Nanobody variants against NEDD8

The target was the ubiquitin-like protein NEDD8.

Target sequence: MLIKVKTLTGKEIEIDIEPTDKVERIKERVEEKEGIPPQQQRLIYSGKQMNDEKTAADYKIQGGSVLHLVLALRGGREHQHPRNHLQAL

Starting nanobody sequence: QWQLVESGGGLVQAGGSLRLSCTASGFPVRNETTGWYRQTAGNEREWVAFIWSDGSTLYADSVKGRFTISRDNAKNTVYLQMNSLKPEDTAVYYCAAIGEEGGKYYAYWGQGTPVTVSS

Structure prediction before any mutation:
């Protein structure tokens, strides 16, 4: 079934999953498309942060469902420009 | 250059309220996803709330129903209204703007504003 993942920048990506897929597998599919390691991903559905060991079916995810991707981001003070001002993941 | 400045933190008793402000410069807040993270000593920054350019919002389970994120485009400012505060809400609160460049995500951070909720 096709689902959408809304990224923090508002981009929506489509991934194909099965109801029996664990959340950790869904994060691997997101990594394939976005390059973000699963350990840094936080997937949110219906206001709940999803547990890696649970399945899509456990959260009642259906075709056309929209998940939110938020990131575990490091904190820090740096100058605000692309090369040097952001915390790398 | 993008910059974010937080204000409004302080000491408050449990059950009280605070309103945090985050004023941006160098970009319009309406064009970017902005939000709030919080951090306690010895821990990673934990997401709290986001507001997208289209006005949609997302809240962490621990704050849902108590916190409200909003935006004033004319003042280029994002707010976090925090009601029914609990001691576990004690943290340094950071405003963040999320950018994407070269296929990678970046966070632009403010300096943080400390919030202490006493029991």
């Amino acid at each position: 079934m096709l689902i959408k993942v809304k990224t923090l920048t508002g981009k929506e990506i489509e991934i194909d999953i099965e109801p029996t897929d664990k959340v950790e597998r869904i994060k691997e599919r997101v990594e394939e498309k976005e390059g973000i390691p699963p350990q840094q991903q936080r997937l949110i559905y219906s206001g709940k942060q999803m547990n890696d060991e649970k399945t899509a079916a456990d959260y009642k995810i259906q075709g056309g469902s929209v998940l939110h991707l938020v990131l575990a981001l490091r904190g820090g003070r740096e100058h605000q420009h692309p090369r040097n001002h952001l915390q790398a993941l | 250059q993008w910059q974010l400045v937080e204000s409004g933190g302080g000491l408050v008793q449990a059950g009280g309220s605070l309103r945090l402000s985050c004023t941006a410069s160098g970009f319009p807040v309406r064009n970017e996803t902005t939000g709030w993270y919080r951090q306690t000593a010895g821990n990673e920054r934990e997401w709290v709330a986001f507001i997208w350019s289209d006005g949609s919002t997302l809240y962490a389970d621990s704050v849902k129903g108590r916190f409200t994120i909003s935006r004033d485009n004319a003042k280029n400012t994002v707010y976090l209204q925090m009601n029914s505060l609990k001691p576990e809400d004690t943290a340094v609160y950071y405003c963040a703007a999320i950018g994407e460049e070269g296929g990678k995500y970046y966070a632009y951070w403010g300096q943080g504003t400390p919030v202490t909720v006493s029991s």

All structures and mutation effects came from computation, not from experiment.

1. Applied to the starting binder, T33->H and D54->G were predicted to be highly detrimental to binding. In CDR1, T33 had rested against target L8 and hydrogen-bonded to its backbone, while D54 in CDR2 had formed a salt bridge with target K6. The variant could not be placed reliably on the target. Histidine's bulk, the lost charge or both may have been responsible.

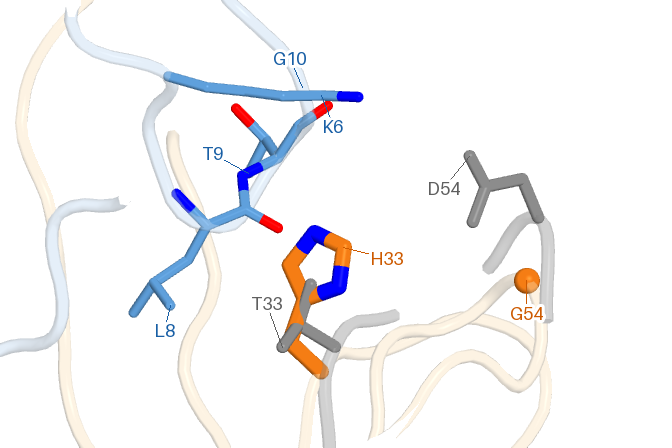
T33->H and D54->G, with old side chains in gray, new ones in orange and target K6, L8, T9 and G10 in blue. Each close-up shows one of several predicted models, with close polar atoms joined by dashes; only those that persist from model to model count as bonds in the text.

2. The predicted effect of F50->L on binding was positive, making this the best design so far. In CDR2, phenylalanine had touched target L8 and V70, whereas leucine reached only V70. Among other changes, binder K64 gained a hydrogen bond to the backbone of target G47, and binder Y105 met target L8. Such adjustments may have outweighed the local loss.

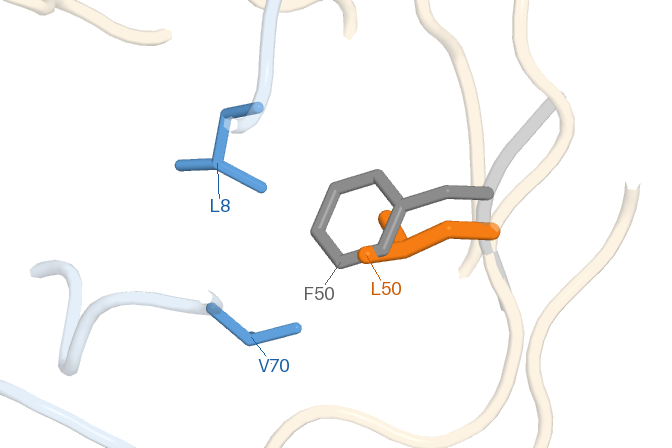
F50->L beside target L8 and V70.

3. T33->N with E101->S was expected to weaken binding greatly, and the pair was dropped. No dependable pose emerged. E101 in CDR3 had made no lasting target contact, so disturbing the fit of binder T33 against target L8 seemed the likelier cause, although the two mutations were not separated.

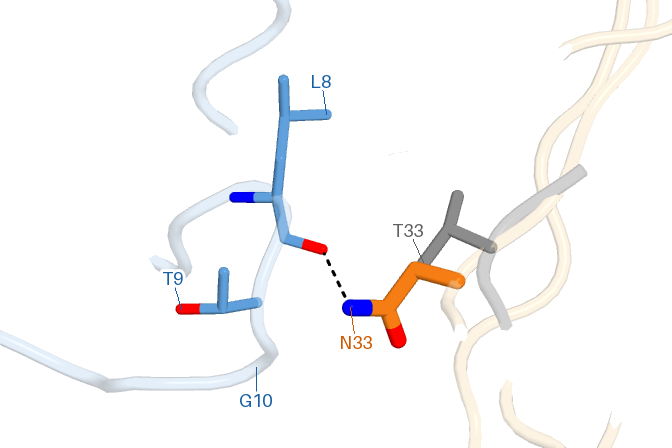
T33->N near target L8, T9 and G10.

4. Applied together in CDR2, L50->F and L58->V were predicted to benefit binding, and the variant became the best design so far. The restored phenylalanine again touched target L8 and V70, and the shorter valine kept leucine's contacts with target I44 and H68. The pose shifted, and binder S56 switched its hydrogen bond from target K6 to H68. Only L58->V now distinguished the design from the start, suggesting that valine let the binder settle more favorably.

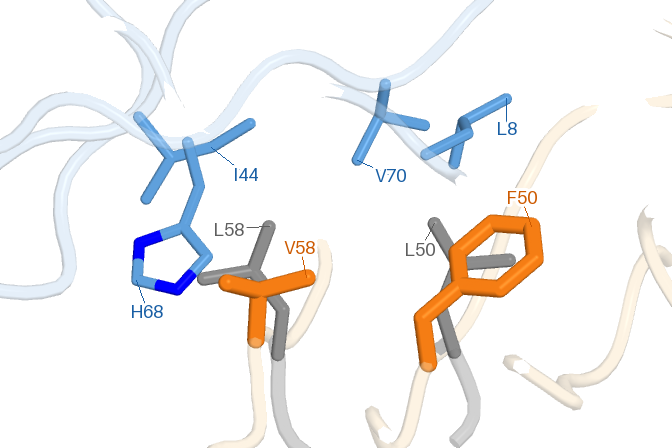
L58->V and L50->F with target L8, I44, H68 and V70.

5. The computed effect of T33->S on binding was negative, so threonine stayed. Serine preserved the hydrogen bond to the backbone of target L8 but no longer packed against that residue, and binder W52 lost touch with it too. Threonine's extra methyl group probably helped seat CDR1 beside this hydrophobic side chain.

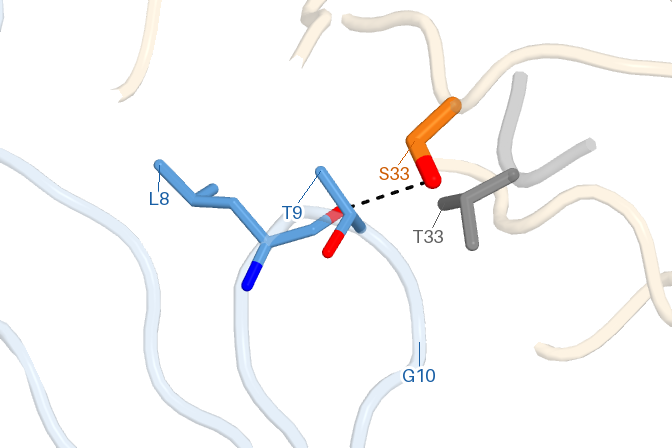
T33->S next to target L8, T9 and G10.

6. E100->K and A107->V, both in CDR3, were expected to improve binding and were carried forward. Binder E100 had made a hydrogen bond to target T9 and a salt bridge with target K11, but lay near the like charge of target E34. Lysine simply leaned on T9. Binder A107 had only grazed the target's C-terminal stretch, whereas valine packed against target L89 and formed a backbone hydrogen bond with target Q87. Relief of repulsion, better strand pairing or both could have explained the gain.

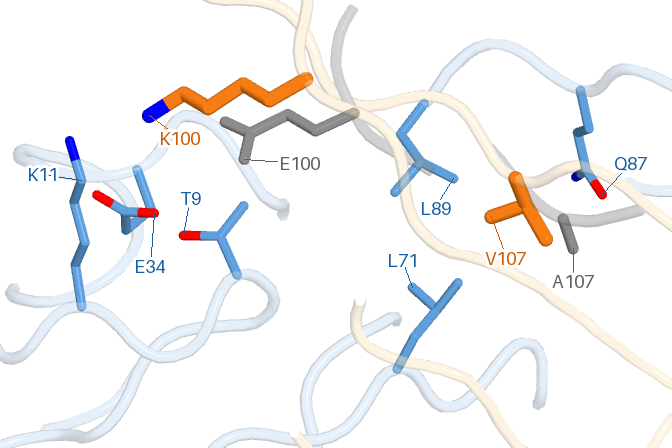
A107->V and E100->K among target T9, K11, E34, L71, Q87 and L89.

7. Applied to the best design so far, V107->Y was predicted to be strongly detrimental to binding, and valine was retained. Tyrosine exchanged the contacts with target Q87 and L89 for packing against target L73 and a backbone hydrogen bond with target H79. Binder Y105 also lost target L89, and binder W109 lost its bond to Q87. The large ring apparently did not fit the existing arrangement of the target's C-terminal strand.

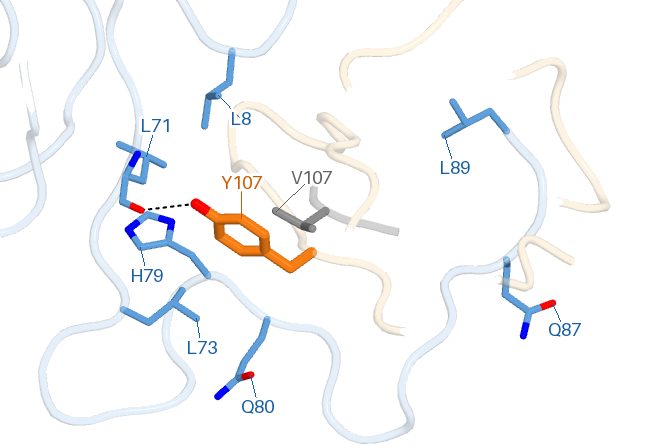
V107->Y with target L8, L71, L73, H79, Q80, Q87 and L89.

8. The modelled effect of W52->L on binding was strongly negative, and it was rejected. This CDR2 tryptophan had spanned target K6, G10, H68 and V70 and hydrogen-bonded to the backbone of target T7. With leucine, the binder's placement became uncertain. A smaller aliphatic side chain presumably could replace neither the broad indole surface nor its hydrogen-bond donor.

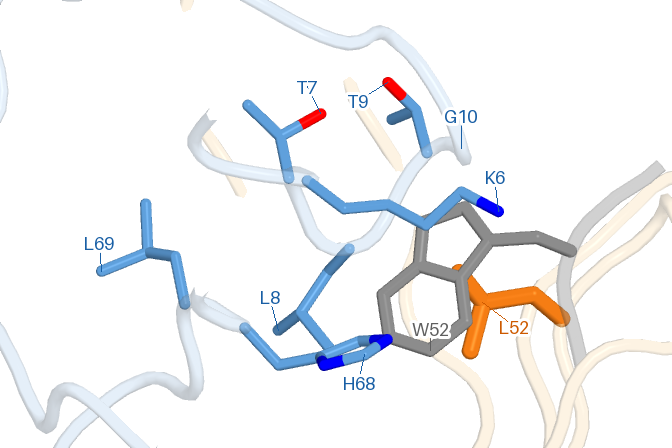
W52->L amid target K6, T7, L8, T9, G10, H68 and L69.

9. W52->M with Y105->H was expected to weaken binding severely, and neither was kept. Y105 in CDR3 had lain against target L8, T9, E34, I36 and L89, with a hydrogen bond to E34 and a backbone pairing with L89. The variant gave no trustworthy pose. Two well-connected aromatic residues had shrunk at once, so the loss could not be assigned to either.

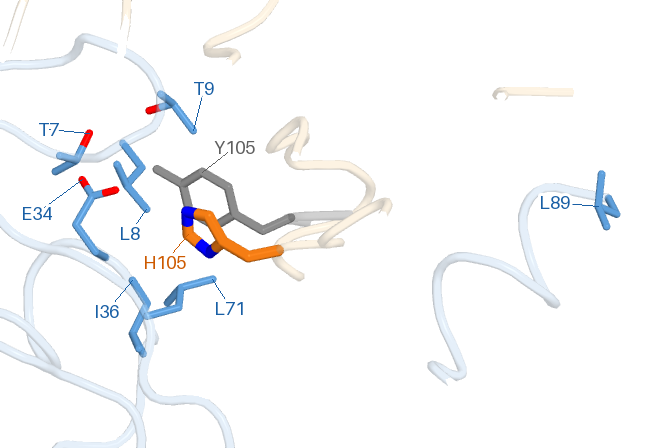
Y105->H with target T7, L8, T9, E34, I36, L71 and L89.

10. Applied as a pair, W52->L and Y105->M were predicted to be very harmful to binding and were discarded. Again no reliable complex was obtained. Methionine lacked the ring and hydroxyl that tyrosine had presented around target E34, but W52->L had already been very damaging alone, leaving methionine's own effect unknown.

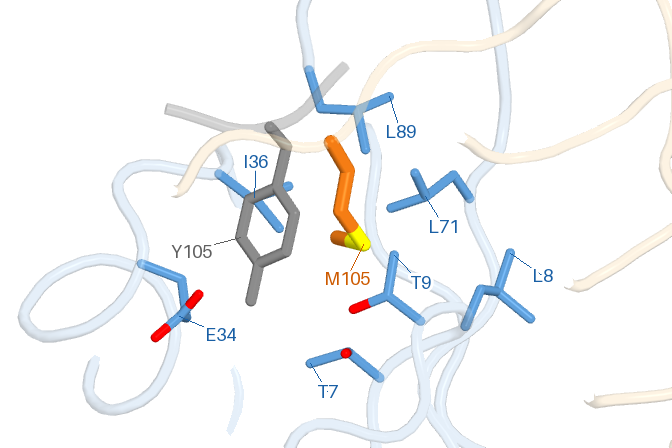
Y105->M near target T7, L8, T9, E34, I36, L71 and L89.

11. The predicted effect of D54->I with V107->T on binding was sharply negative, and the best design so far stood. Isoleucine removed the charge that had paired with target K6, while threonine introduced a hydroxyl where valine had met the nonpolar target L89. Either could have been costly, but the pose was too uncertain to show new contacts.

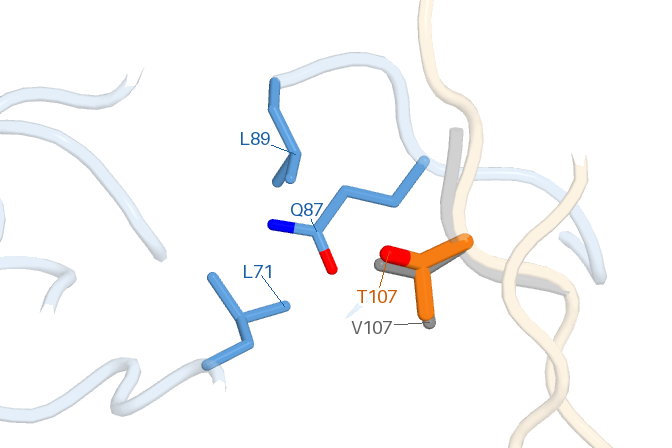
V107->T laid onto the earlier design's pose, with target L71, Q87 and L89.

12. K100->S was expected to weaken binding, so lysine remained. Lysine had packed against target T9, which serine scarcely reached, and framework residue R45 of the binder lost its contact with target L73. Since neither side chain was acidic, lysine seemed to offer more than freedom from repulsion by target E34, perhaps through its length or positive charge.

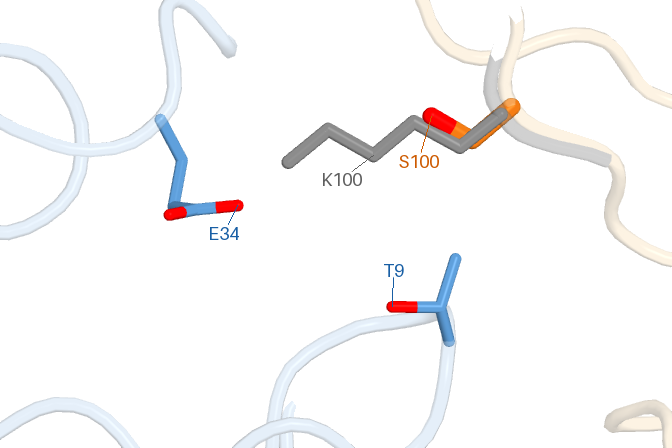
K100->S beside target T9 and E34.

13. Applied to this binder, V58->S and Y105->E were predicted to be highly detrimental to binding and were not adopted. No convincing pose was found. Serine removed nonpolar surface that had touched target H68, and glutamate replaced an aromatic hydrogen-bond partner of target E34 with a like charge. Both were plausible causes.

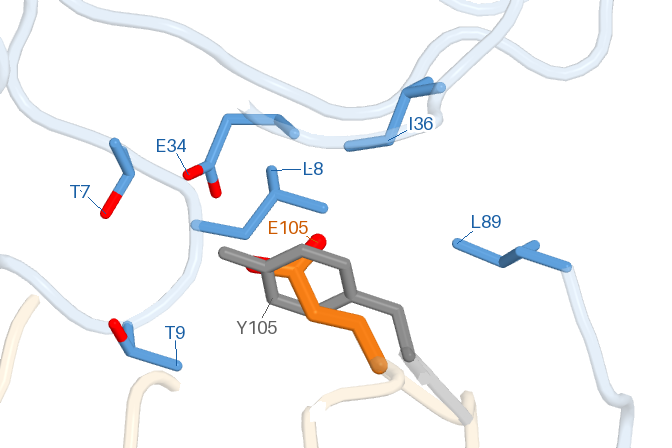
Y105->E laid onto the earlier design's pose, with target T7, L8, T9, E34, I36 and L89.

14. The computed effect of Y105->W with Y108->M on binding was strongly negative, and both CDR3 tyrosines stayed. Tryptophan still touched target L8, T9 and I36 and bonded to the backbone of target E34, but lost target L89. Y108 had rested on target L86, whereas methionine only brushed target R83. The pose shifted, and binder V107 and W109 lost their hydrogen bonds to target Q87, suggesting that the pair had loosened the strand pairing.

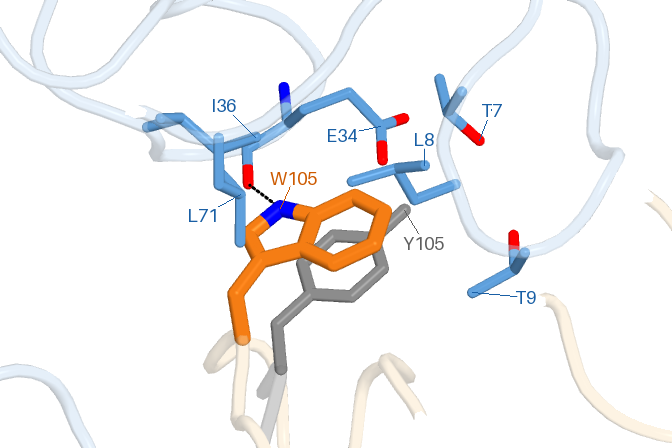
Y105->W with the old binder laid onto the new pose, showing target T7, L8, T9, E34, I36 and L71.

15. S56->D was expected to improve binding, and it gave the best design so far. This CDR2 serine had made only marginal contact with target K6. Aspartate formed a salt bridge with K6, and both hydrogen-bonded to and packed against target H68. A second carboxylate alongside binder D54 appeared to suit these lysine and histidine side chains.

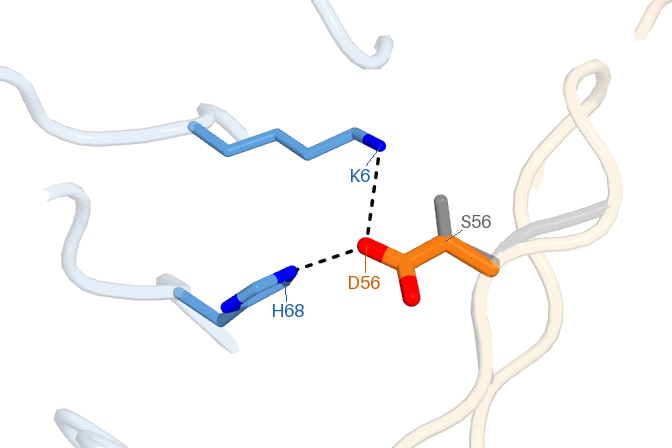
S56->D with target K6 and H68.

16. Applied to that design, V58->I was predicted to be detrimental to binding, and valine was kept. Isoleucine reached target I44 as well as H68, and binder K100 gained a salt bridge with target E34, while binder D56 stopped packing against H68. These contacts did not clearly explain the outcome, though crowding would fit the earlier preference for valine over leucine.

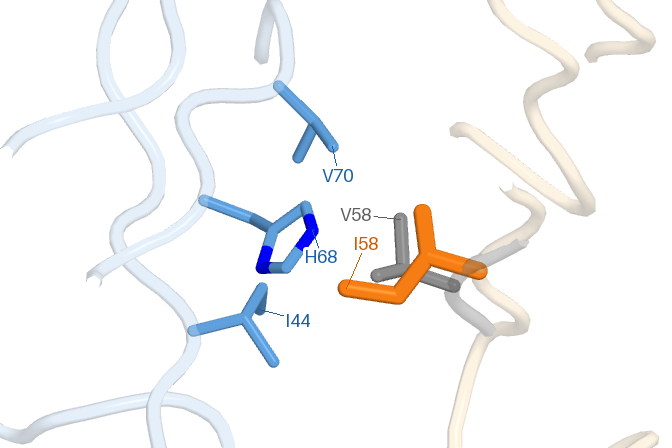
V58->I near target I44, H68 and V70.

The best design overall was variant 15, which carried S56->D, L58->V, E100->K and A107->V. It was predicted to bind far better than the starting nanobody, and its interface was modelled with confidence.

Final sequence: QWQLVESGGGLVQAGGSLRLSCTASGFPVRNETTGWYRQTAGNEREWVAFIWSDGDTVYADSVKGRFTISRDNAKNTVYLQMNSLKPEDTAVYYCAAIGKEGGKYYVYWGQGTPVTVSS

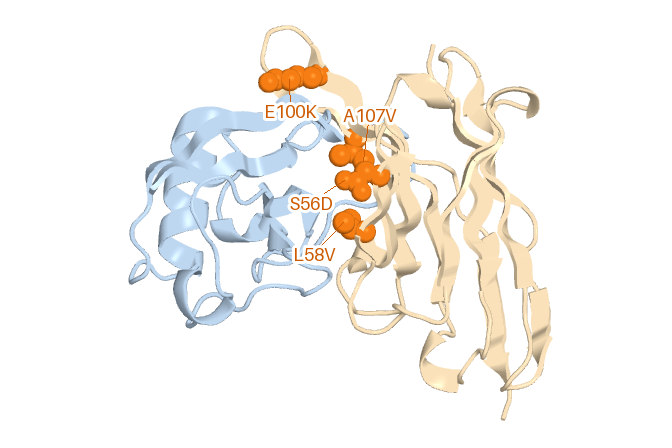
The whole final complex, with the target in pale blue, the binder in pale orange and side chains that differ from the start as orange spheres.

The predictions favored a binder that covered the target's hydrophobic surface around L8, I44, H68 and V70. Binder W47, F50, W52 and I98 supplied that cover, with a broad aromatic at 52 and a compact valine at 58. Threonine at binder position 33 held the backbone of target L8, and aspartates at 54 and 56 paired with target K6. In CDR3, the preferred combination was a long lysine at 100, tyrosines at 105 and 108, and a small hydrophobic valine at 107, with the backbone running along the target's C-terminal strand. Binder Y37, R45 and W109, which were never varied, packed around target L73.

The predictions disfavored shortening binder T33, W52 or K100, and enlarging V58 or V107. Replacing binder D54, Y105 or Y108 also looked best avoided, although those positions were only ever changed together with another.